# Editing a minibinder against a Streptomyces ArsR/SmtB family transcription factor

Target sequence: MKNEHPSCVVIQYAARGTVPDEQLTVRDLHHRLMALTSPARMELCRHLLGEPITTSELAARLGSSEPQVSRSLRILREAGLVRSTRDGKLVRHRLATDVIRRLGHDVLATVGR

Starting binder: MSAEELFDRLERVVDRINRNYQANPAAYRPGGPPARRLREAARIYHQGLDALDERDYARLERKVERLERLA

Predicted structure:
Amino acid sequence: MKNEHPSCVVIQYAARGTVPDEQLTVRDLHHRLMALTSPARMELCRHLLGEPITTSELAARLGSSEPQVSRSLRILREAGLVRSTRDGKLVRHRLATDVIRRLGHDVLATVGR
Amino acid sequence: MSAEELFDRLERVVDRINRNYQANPAAYRPGGPPARRLREAARIYHQGLDALDERDYARLERKVERLERLA
Repeated sequence: MKNEHPSCVVIQYAARGTVPDEQLTVRDLHHRLMALTSPARMELCRHLLGEPITTSELAARLGSSEPQVSRSLRILREAGLVRSTRDGKLVRHRLATDVIRRLGHDVLATVGR
Repeated sequence: MSAEELFDRLERVVDRINRNYQANPAAYRPGGPPARRLREAARIYHQGLDALDERDYARLERKVERLERLA
């Protein structure tokens, strides 16, 4: 079973705002929130709630092209909202639910500065 | 080189980066040189995953080489 602790697979968590002890700037929070403003990317996120899933499987579920899904995944990954891992010859993606769970706290912390 | 050898190289460099971090997390203070290098490595790693997803093994090898130089 994969270790969920950030320090065990650090390279997956080195997106902005996920490096341990890194303070989240207003700019970082803005980029994270902007990644979620697209209805298409929000719909993609619905399919990331279960088991880690490949780009091809996700494209099939959404009725979208693989390049379009890859672009959406990259935006979400750069915002720290998606984590991607190698599974042999495949790449699987999952939602960073720990980041999403903290989002309200991150907003309050940022505006209270 | 074979795909298997390339995957082994990728696994080894990722393990080394992770071990370096775990050996001294305090060195990775936000904005410092080690943290910036780790973020660069993460960027290259994910470009490698994109290459793998597209089955572009030549590009994947170039990303693994870059990771090896950073690690």

All structures and outcomes here come from computation, with nothing measured by experiment.

## Step 1: F7Y

Q: In the starting design, our first reference, binder Phe7 packs against target Arg86 and Lys89. Which direction does predicted binding move with F7Y?

A: Downward. Tyr7 keeps only Lys89, and binder Pro30 and Leu52 each lose a contact. The added hydroxyl may fit poorly against the target's long side chains.

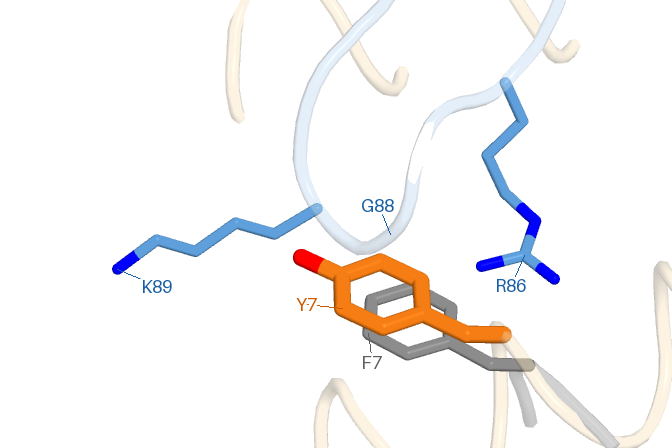
F7Y near target Arg86 and Lys89, with the old side chain gray, the new one orange and target residues blue. Only one of the repeated predictions is pictured each time, with dashes for its possible hydrogen bonds; only those that persist from model to model count as bonds in the text.

## Step 2: A42I

Q: Binder Ala42 rests on target Ala14. Does A42I weaken or strengthen the modelled association?

A: It weakens it. Ile42 still meets Ala14, and binder Leu38 and His46 gain contacts, but binder Asn18 and Gln22 lose backbone hydrogen bonds to target Cys8 and Ser7. The extra bulk probably disturbs the fit along helix 1.

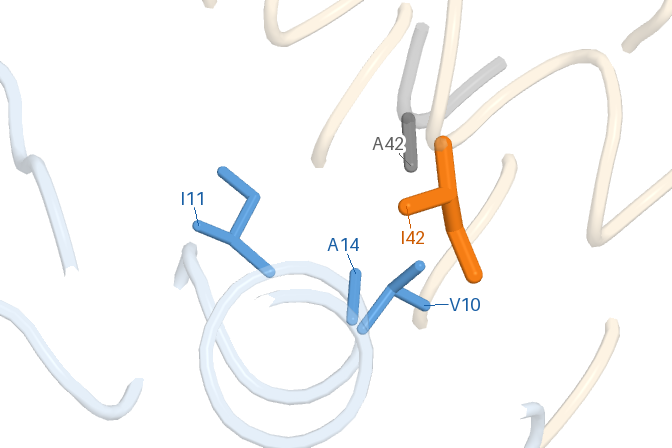
A42I beside target Val10, Ile11 and Ala14.

## Step 3: Y28F, L38K, Y45G

Q: Binder Tyr28 grazes target Val19 and Pro20, Leu38 sits on target Val10 and Ala14, and Tyr45 covers target Ile11. Can I order Y28F, L38K and Y45G and expect to keep binding?

A: No, predicted binding drops sharply, and no reliable pose emerges. Putting a charge on a hydrophobic patch and removing a ring could each be costly.

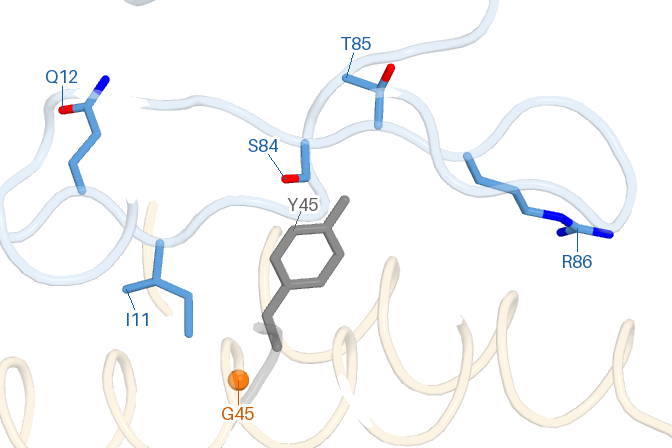
Y45G near target Ile11 and Gln12.

## Step 4: Q22V, A42L

Q: Binder Gln22 hydrogen-bonds to the backbone of target Ser7, and Ala42 touches target Ala14. Would Q22V with A42L be predicted to mature affinity?

A: No, predicted affinity erodes. Val22 has no lasting contact, while Leu42 reaches target Ile11, Gln12 and Ala15. Binder Asn18 trades its backbone bonds to target Cys8 and Val10 for one to Ser7. Crowding at position 42 is again plausible, though not isolated.

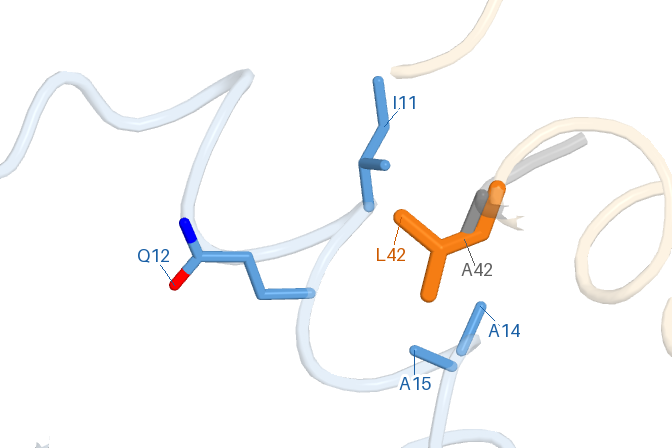
A42L among target Ile11, Gln12, Ala14 and Ala15.

## Step 5: V14I, N18Q

Q: Binder Val14 just brushes target Ile11, and Asn18 hydrogen-bonds to the backbone of target Cys8 and Val10. How does predicted affinity change with V14I and N18Q?

A: It rises, and this becomes the reference. Ile14 packs on Ile11, while Gln18 packs against and bonds to the backbone of target Cys8, Val9 and Val10. Each side chain gains one carbon, and the extra reach seems to outweigh contacts lost by binder Gln22 and Leu38.

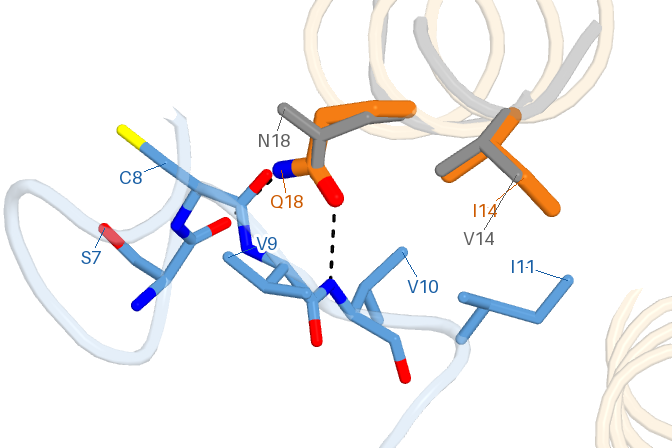
V14I and N18Q along target Ser7 through Ile11.

## Step 6: E11R, Y21W

Q: Binder Glu11 forms a salt bridge with target Arg86, and Tyr21 lies on target Val10. Is the E11R, Y21W variant predicted to be the better binder?

A: No, it is predicted far worse, with no dependable placement. One edit reverses a charge and the other enlarges a ring, and this step cannot separate their effects.

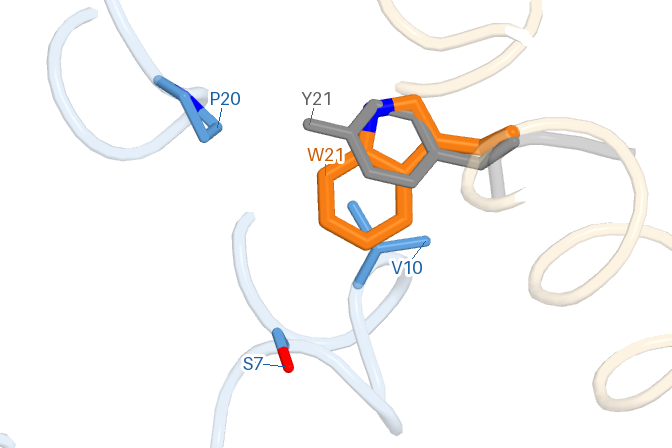
Y21W overlaid on the earlier pose, near target Ser7, Val10 and Pro20.

## Step 7: F7V, A42F, R55Q

Q: Binder Phe7 leans on target Arg86 and Lys89, Ala42 grazes target Ile11 and Ala14, and Arg55 grazes target Lys89 and Leu90. Where does predicted binding go with F7V, A42F and R55Q?

A: Steeply downward, leaving the pose uncertain. Valine may be too short to replace the ring at position 7, and phenylalanine too large for position 42.

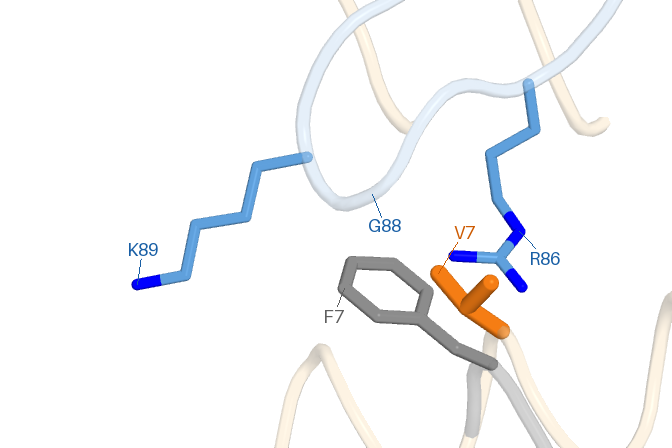
F7V overlaid on the earlier pose, near target Arg86 and Lys89.

## Step 8: Q18N, Q22E

Q: Binder Gln18 bonds to the target backbone from Cys8 to Val10, while Gln22 has no stable partner. Do Q18N and Q22E weaken or strengthen the modelled association?

A: They weaken it. Asn18 reaches only target Ser7, Glu22 finds no partner, and binder Arg39 loses its salt bridge to target Glu22. The shorter amide at position 18 is a likely contributor.

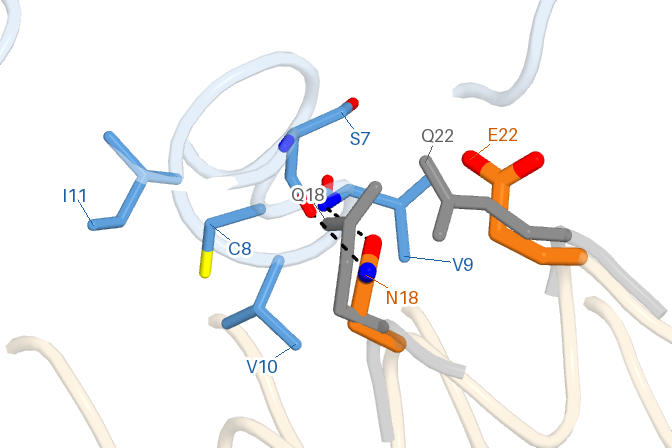
Q18N and Q22E beside target Ser7 through Ile11.

## Step 9: R39Y, H46L

Q: Binder Arg39 pairs with target Glu22 and lies against the like-charged target Arg16, while His46 packs on target Arg77. Can I order R39Y with H46L and expect binding to hold?

A: No, predicted binding falls heavily, and the complex cannot be modelled with confidence. Tyrosine cannot form the salt bridge, and leucine may suit the charged Arg77 poorly.

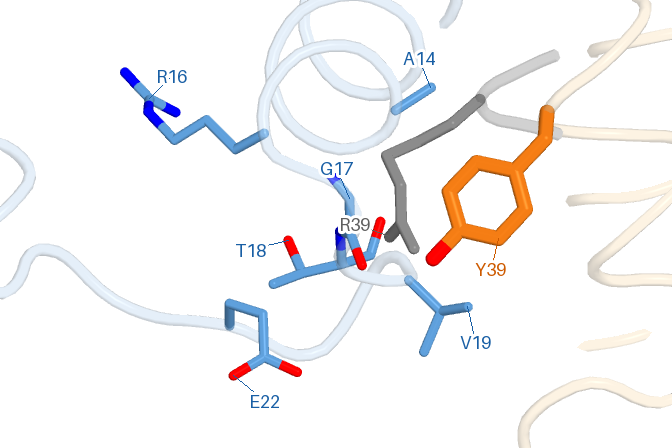
R39Y near target Arg16 and Glu22.

## Step 10: F7H, A42L, Y45L

Q: Binder Phe7 contacts target Arg86 and Lys89, Ala42 skims target Ile11 and Ala14, and Tyr45 covers Ile11. Would F7H, A42L and Y45L mature affinity in the model?

A: No, predicted affinity erodes severely, with no credible pose. Two large rings are replaced while position 42 grows again, so several causes are possible.

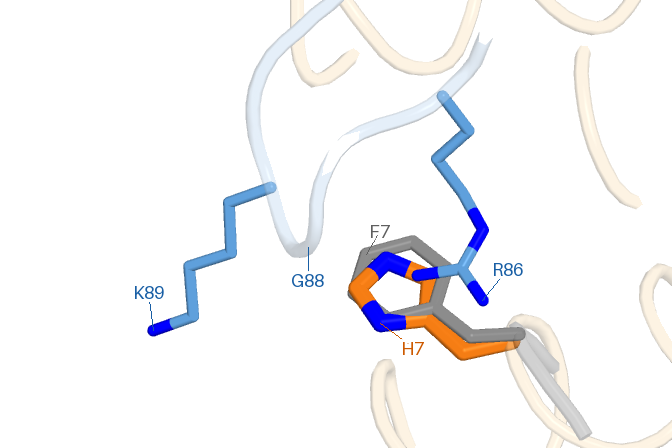
F7H overlaid on the earlier pose, near target Arg86 and Lys89.

## Step 11: E11D, P30A, D53E

Q: Binder Glu11 pairs with target Arg86, Pro30 touches target Glu22, and Asp53 bonds to target Thr55 and packs on Val91. What happens to predicted affinity with E11D, P30A and D53E?

A: It rises, and all three edits enter the reference. Asp11 keeps the salt bridge, Ala30 makes no steady contact, and Glu53 adds a hydrogen bond to target His93. Glutamate's longer reach is a plausible reason, but no edit is tested alone.

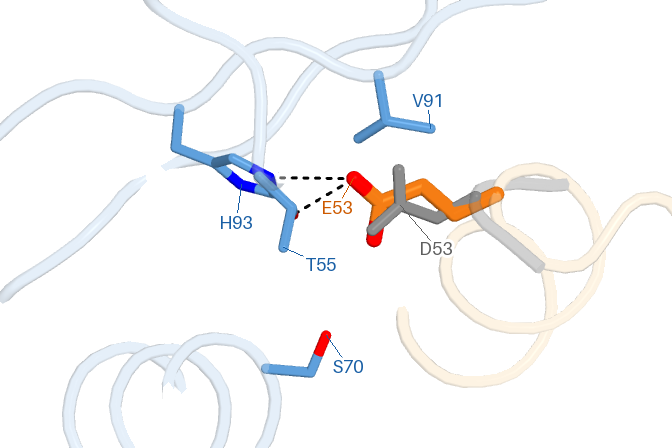
D53E near target Thr55, Val91 and His93.

## Step 12: Y45E, D50Y

Q: Binder Tyr45 packs on target Ile11, and Asp50 forms salt bridges with target Arg74 and Arg77. Is the Y45E, D50Y variant predicted to bind better?

A: No, far worse, and its placement is unreliable. The likely trouble is that an acid now faces a hydrophobic residue while two arginines lose their counter-charge.

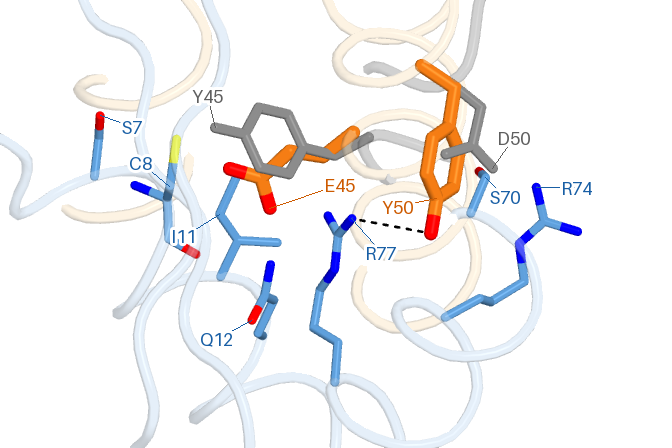
Y45E and D50Y near target Ile11, Arg74 and Arg77.

## Step 13: L49I, L52I, E53S

Q: Binder Leu49, Leu52 and Glu53 surround target Val91. The leucines also touch target Ser84, Arg86 and Lys89, and Glu53 bonds to target Thr55 and His93. Which way does predicted binding move with L49I, L52I and E53S?

A: Downward. Ile49 trades Ser84 for target Thr85, Ile52 loses Lys89, and Ser53 makes neither hydrogen bond. Serine is probably too short, and earlier branching may fit the target's strands less well.

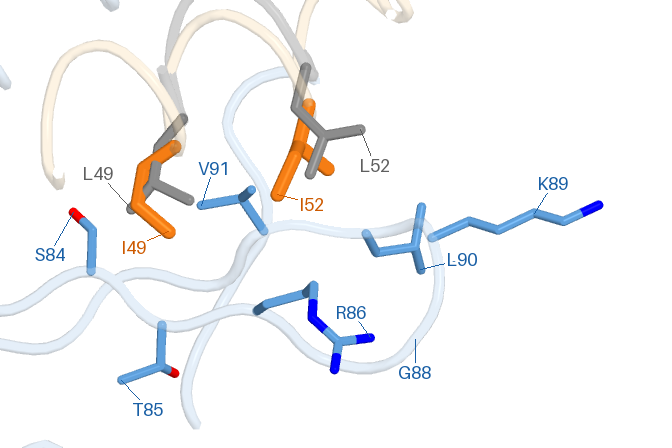
L49I and L52I against target Ser84, Arg86, Lys89 and Val91.

## Step 14: D11R

Q: Binder Asp11 forms a salt bridge with target Arg86. Does D11R weaken or strengthen the modelled association?

A: It strengthens it, giving a new reference. The pose shifts, and Arg11 packs along target Lys2, Asn3 and Glu4, with a backbone hydrogen bond to Glu4. Binder Leu10 and Ile14 also meet Glu4, though Ile14 and Gln18 give up some earlier contacts. Engaging the target's N-terminus apparently outweighs the lost salt bridge. This also points toward Y21W in step 6, although the reference then was different.

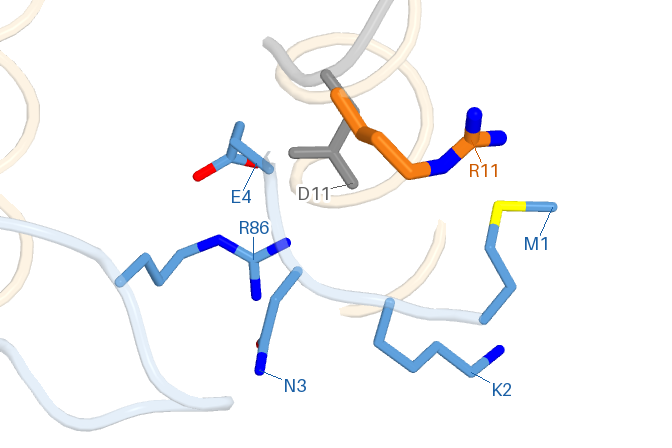
D11R near target Lys2, Asn3, Glu4 and Arg86.

## Step 15: A3P, R11D, H46S

Q: Binder Ala3 has no regular partner, Arg11 lies along target Lys2 to Glu4, and His46 touches target Arg77. Can I order A3P, R11D and H46S with no expected loss of binding?

A: No, predicted binding drops. Pro3 stays out of contact, Ser46 hydrogen-bonds to Arg77, and Asp11 regains target Arg86. The pose shifts, and binder Leu10 and Ile14 leave Glu4, so undoing step 14 probably explains some of the loss.

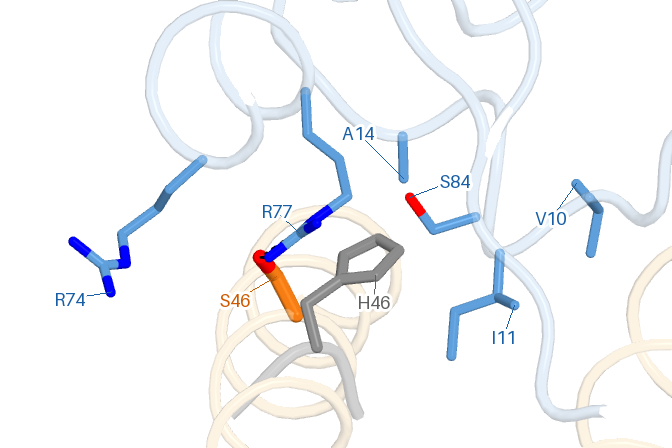
H46S near target Arg74 and Arg77.

## Step 16: L10A, R39P

Q: Binder Leu10 packs on target Glu4, while Arg39 bonds to target Tyr13, touches Arg16 and pairs with Glu22. Would L10A with R39P count as affinity-maturing in the model?

A: No, predicted affinity erodes greatly, and no trustworthy pose remains. Alanine offers less packing, while proline removes the charge and may distort helix 3.

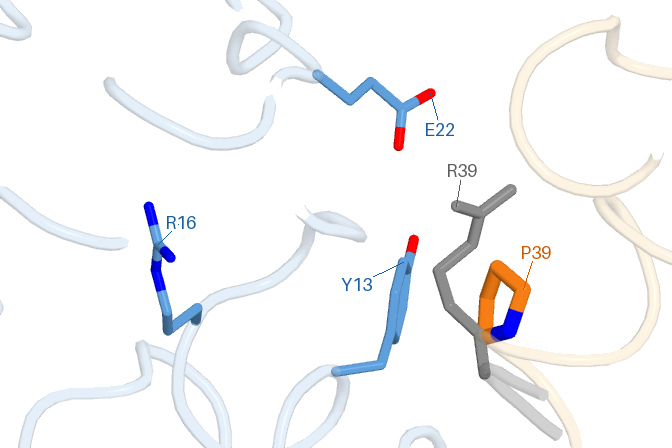
R39P near target Tyr13, Arg16 and Glu22.

## Step 17: F7W, E53M

Q: Binder Phe7 rests on target Arg86 and Lys89, and Glu53 bonds to target Thr55 and His93. How does predicted affinity respond to F7W and E53M?

A: It falls a long way, with no convincing pose. Tryptophan may be too bulky, and methionine is a poor substitute for a hydrogen-bonding carboxylate.

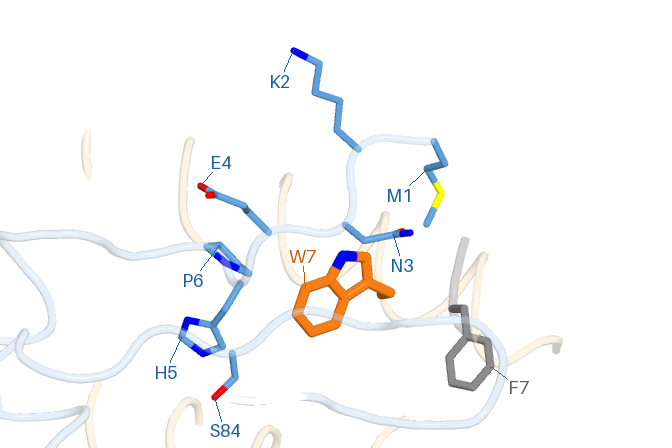
F7W with target Met1 through Pro6 and Ser84.

## Step 18: L10F, Y45E, L52Q

Q: Binder Leu10 touches target Glu4, Tyr45 bonds to Glu4 and covers target Val10 and Ile11, and Leu52 packs on target Arg86, Lys89 and Val91. Is the L10F, Y45E, L52Q variant the better predicted binder?

A: No, it is predicted much worse and cannot be placed reliably. Glu45 might repel Glu4, and both it and Gln52 bring polar groups to hydrophobic contacts.

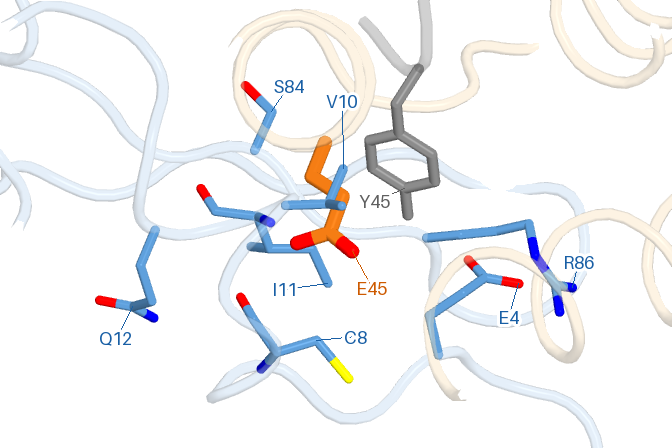
Y45E overlaid on the earlier pose, near target Glu4, Val10 and Ile11.

## Step 19: L49I, L52R, E53Q

Q: Binder Leu49 lies on target Ser84, Thr85 and Val91, Leu52 on target Arg86, Lys89 and Val91, and Glu53 bonds to target Thr55 and His93. Where does predicted binding move with L49I, L52R and E53Q?

A: Far downward, without a settled pose. Arg52 would put a positive charge beside two basic target residues, though the other edits may contribute.

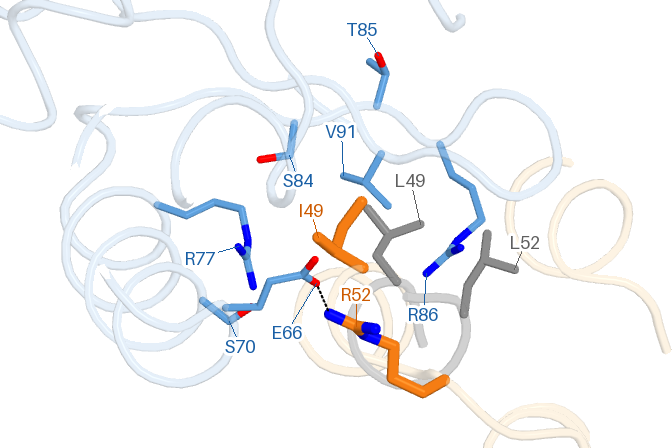
L49I and L52R near target Ser84, Arg86 and Val91.

## The resulting design

The best design is the reference from step 14, carrying E11R, V14I, N18Q, P30A and D53E. It is predicted to bind far better than the start, with a confidently modelled interface.

Final binder: MSAEELFDRLRRVIDRIQRNYQANPAAYRAGGPPARRLREAARIYHQGLDALEERDYARLERKVERLERLA

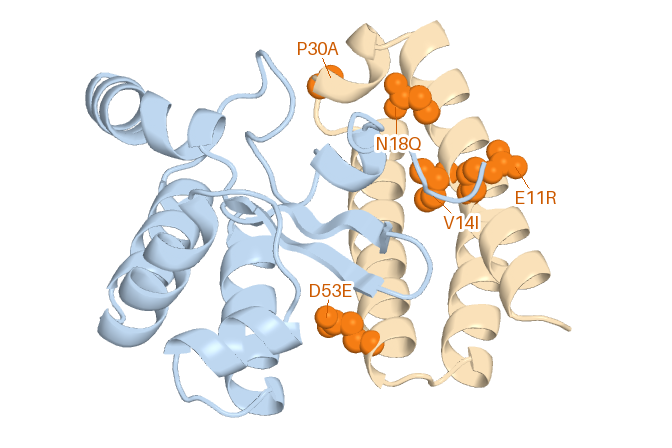
The final complex, with the target pale blue, the binder pale orange and side chains that differ from the start as orange spheres.

## What this target wants from a binder

Along the target's N-terminal stretch, the predictions favor reach and hydrophobic cover. Binder Arg11 follows target Lys2 to Glu4, and Gln18 bonds to the backbone of target Val9. Binder Ile14, Tyr21, Leu38 and Tyr45 cover the patch from target Val9 to Ile11.

Around target Arg86, Lys89 and Val91, they favor phenylalanine at binder position 7 and leucines at 49 and 52. Nearby, binder Glu53 is long enough to bond to both target Thr55 and His93. Complementary charges complete the interface, with binder Asp50 facing target Arg74 and Arg77, and binder Arg39 facing target Glu22.

The predictions disfavor enlarging binder Ala42, replacing Phe7 or Tyr45, putting polar or charged groups at 38 or 52, and removing the charges at 39, 50 or 53. Only F7Y, A42I and D11R are tested alone, so the other preferences are inferred from combined edits.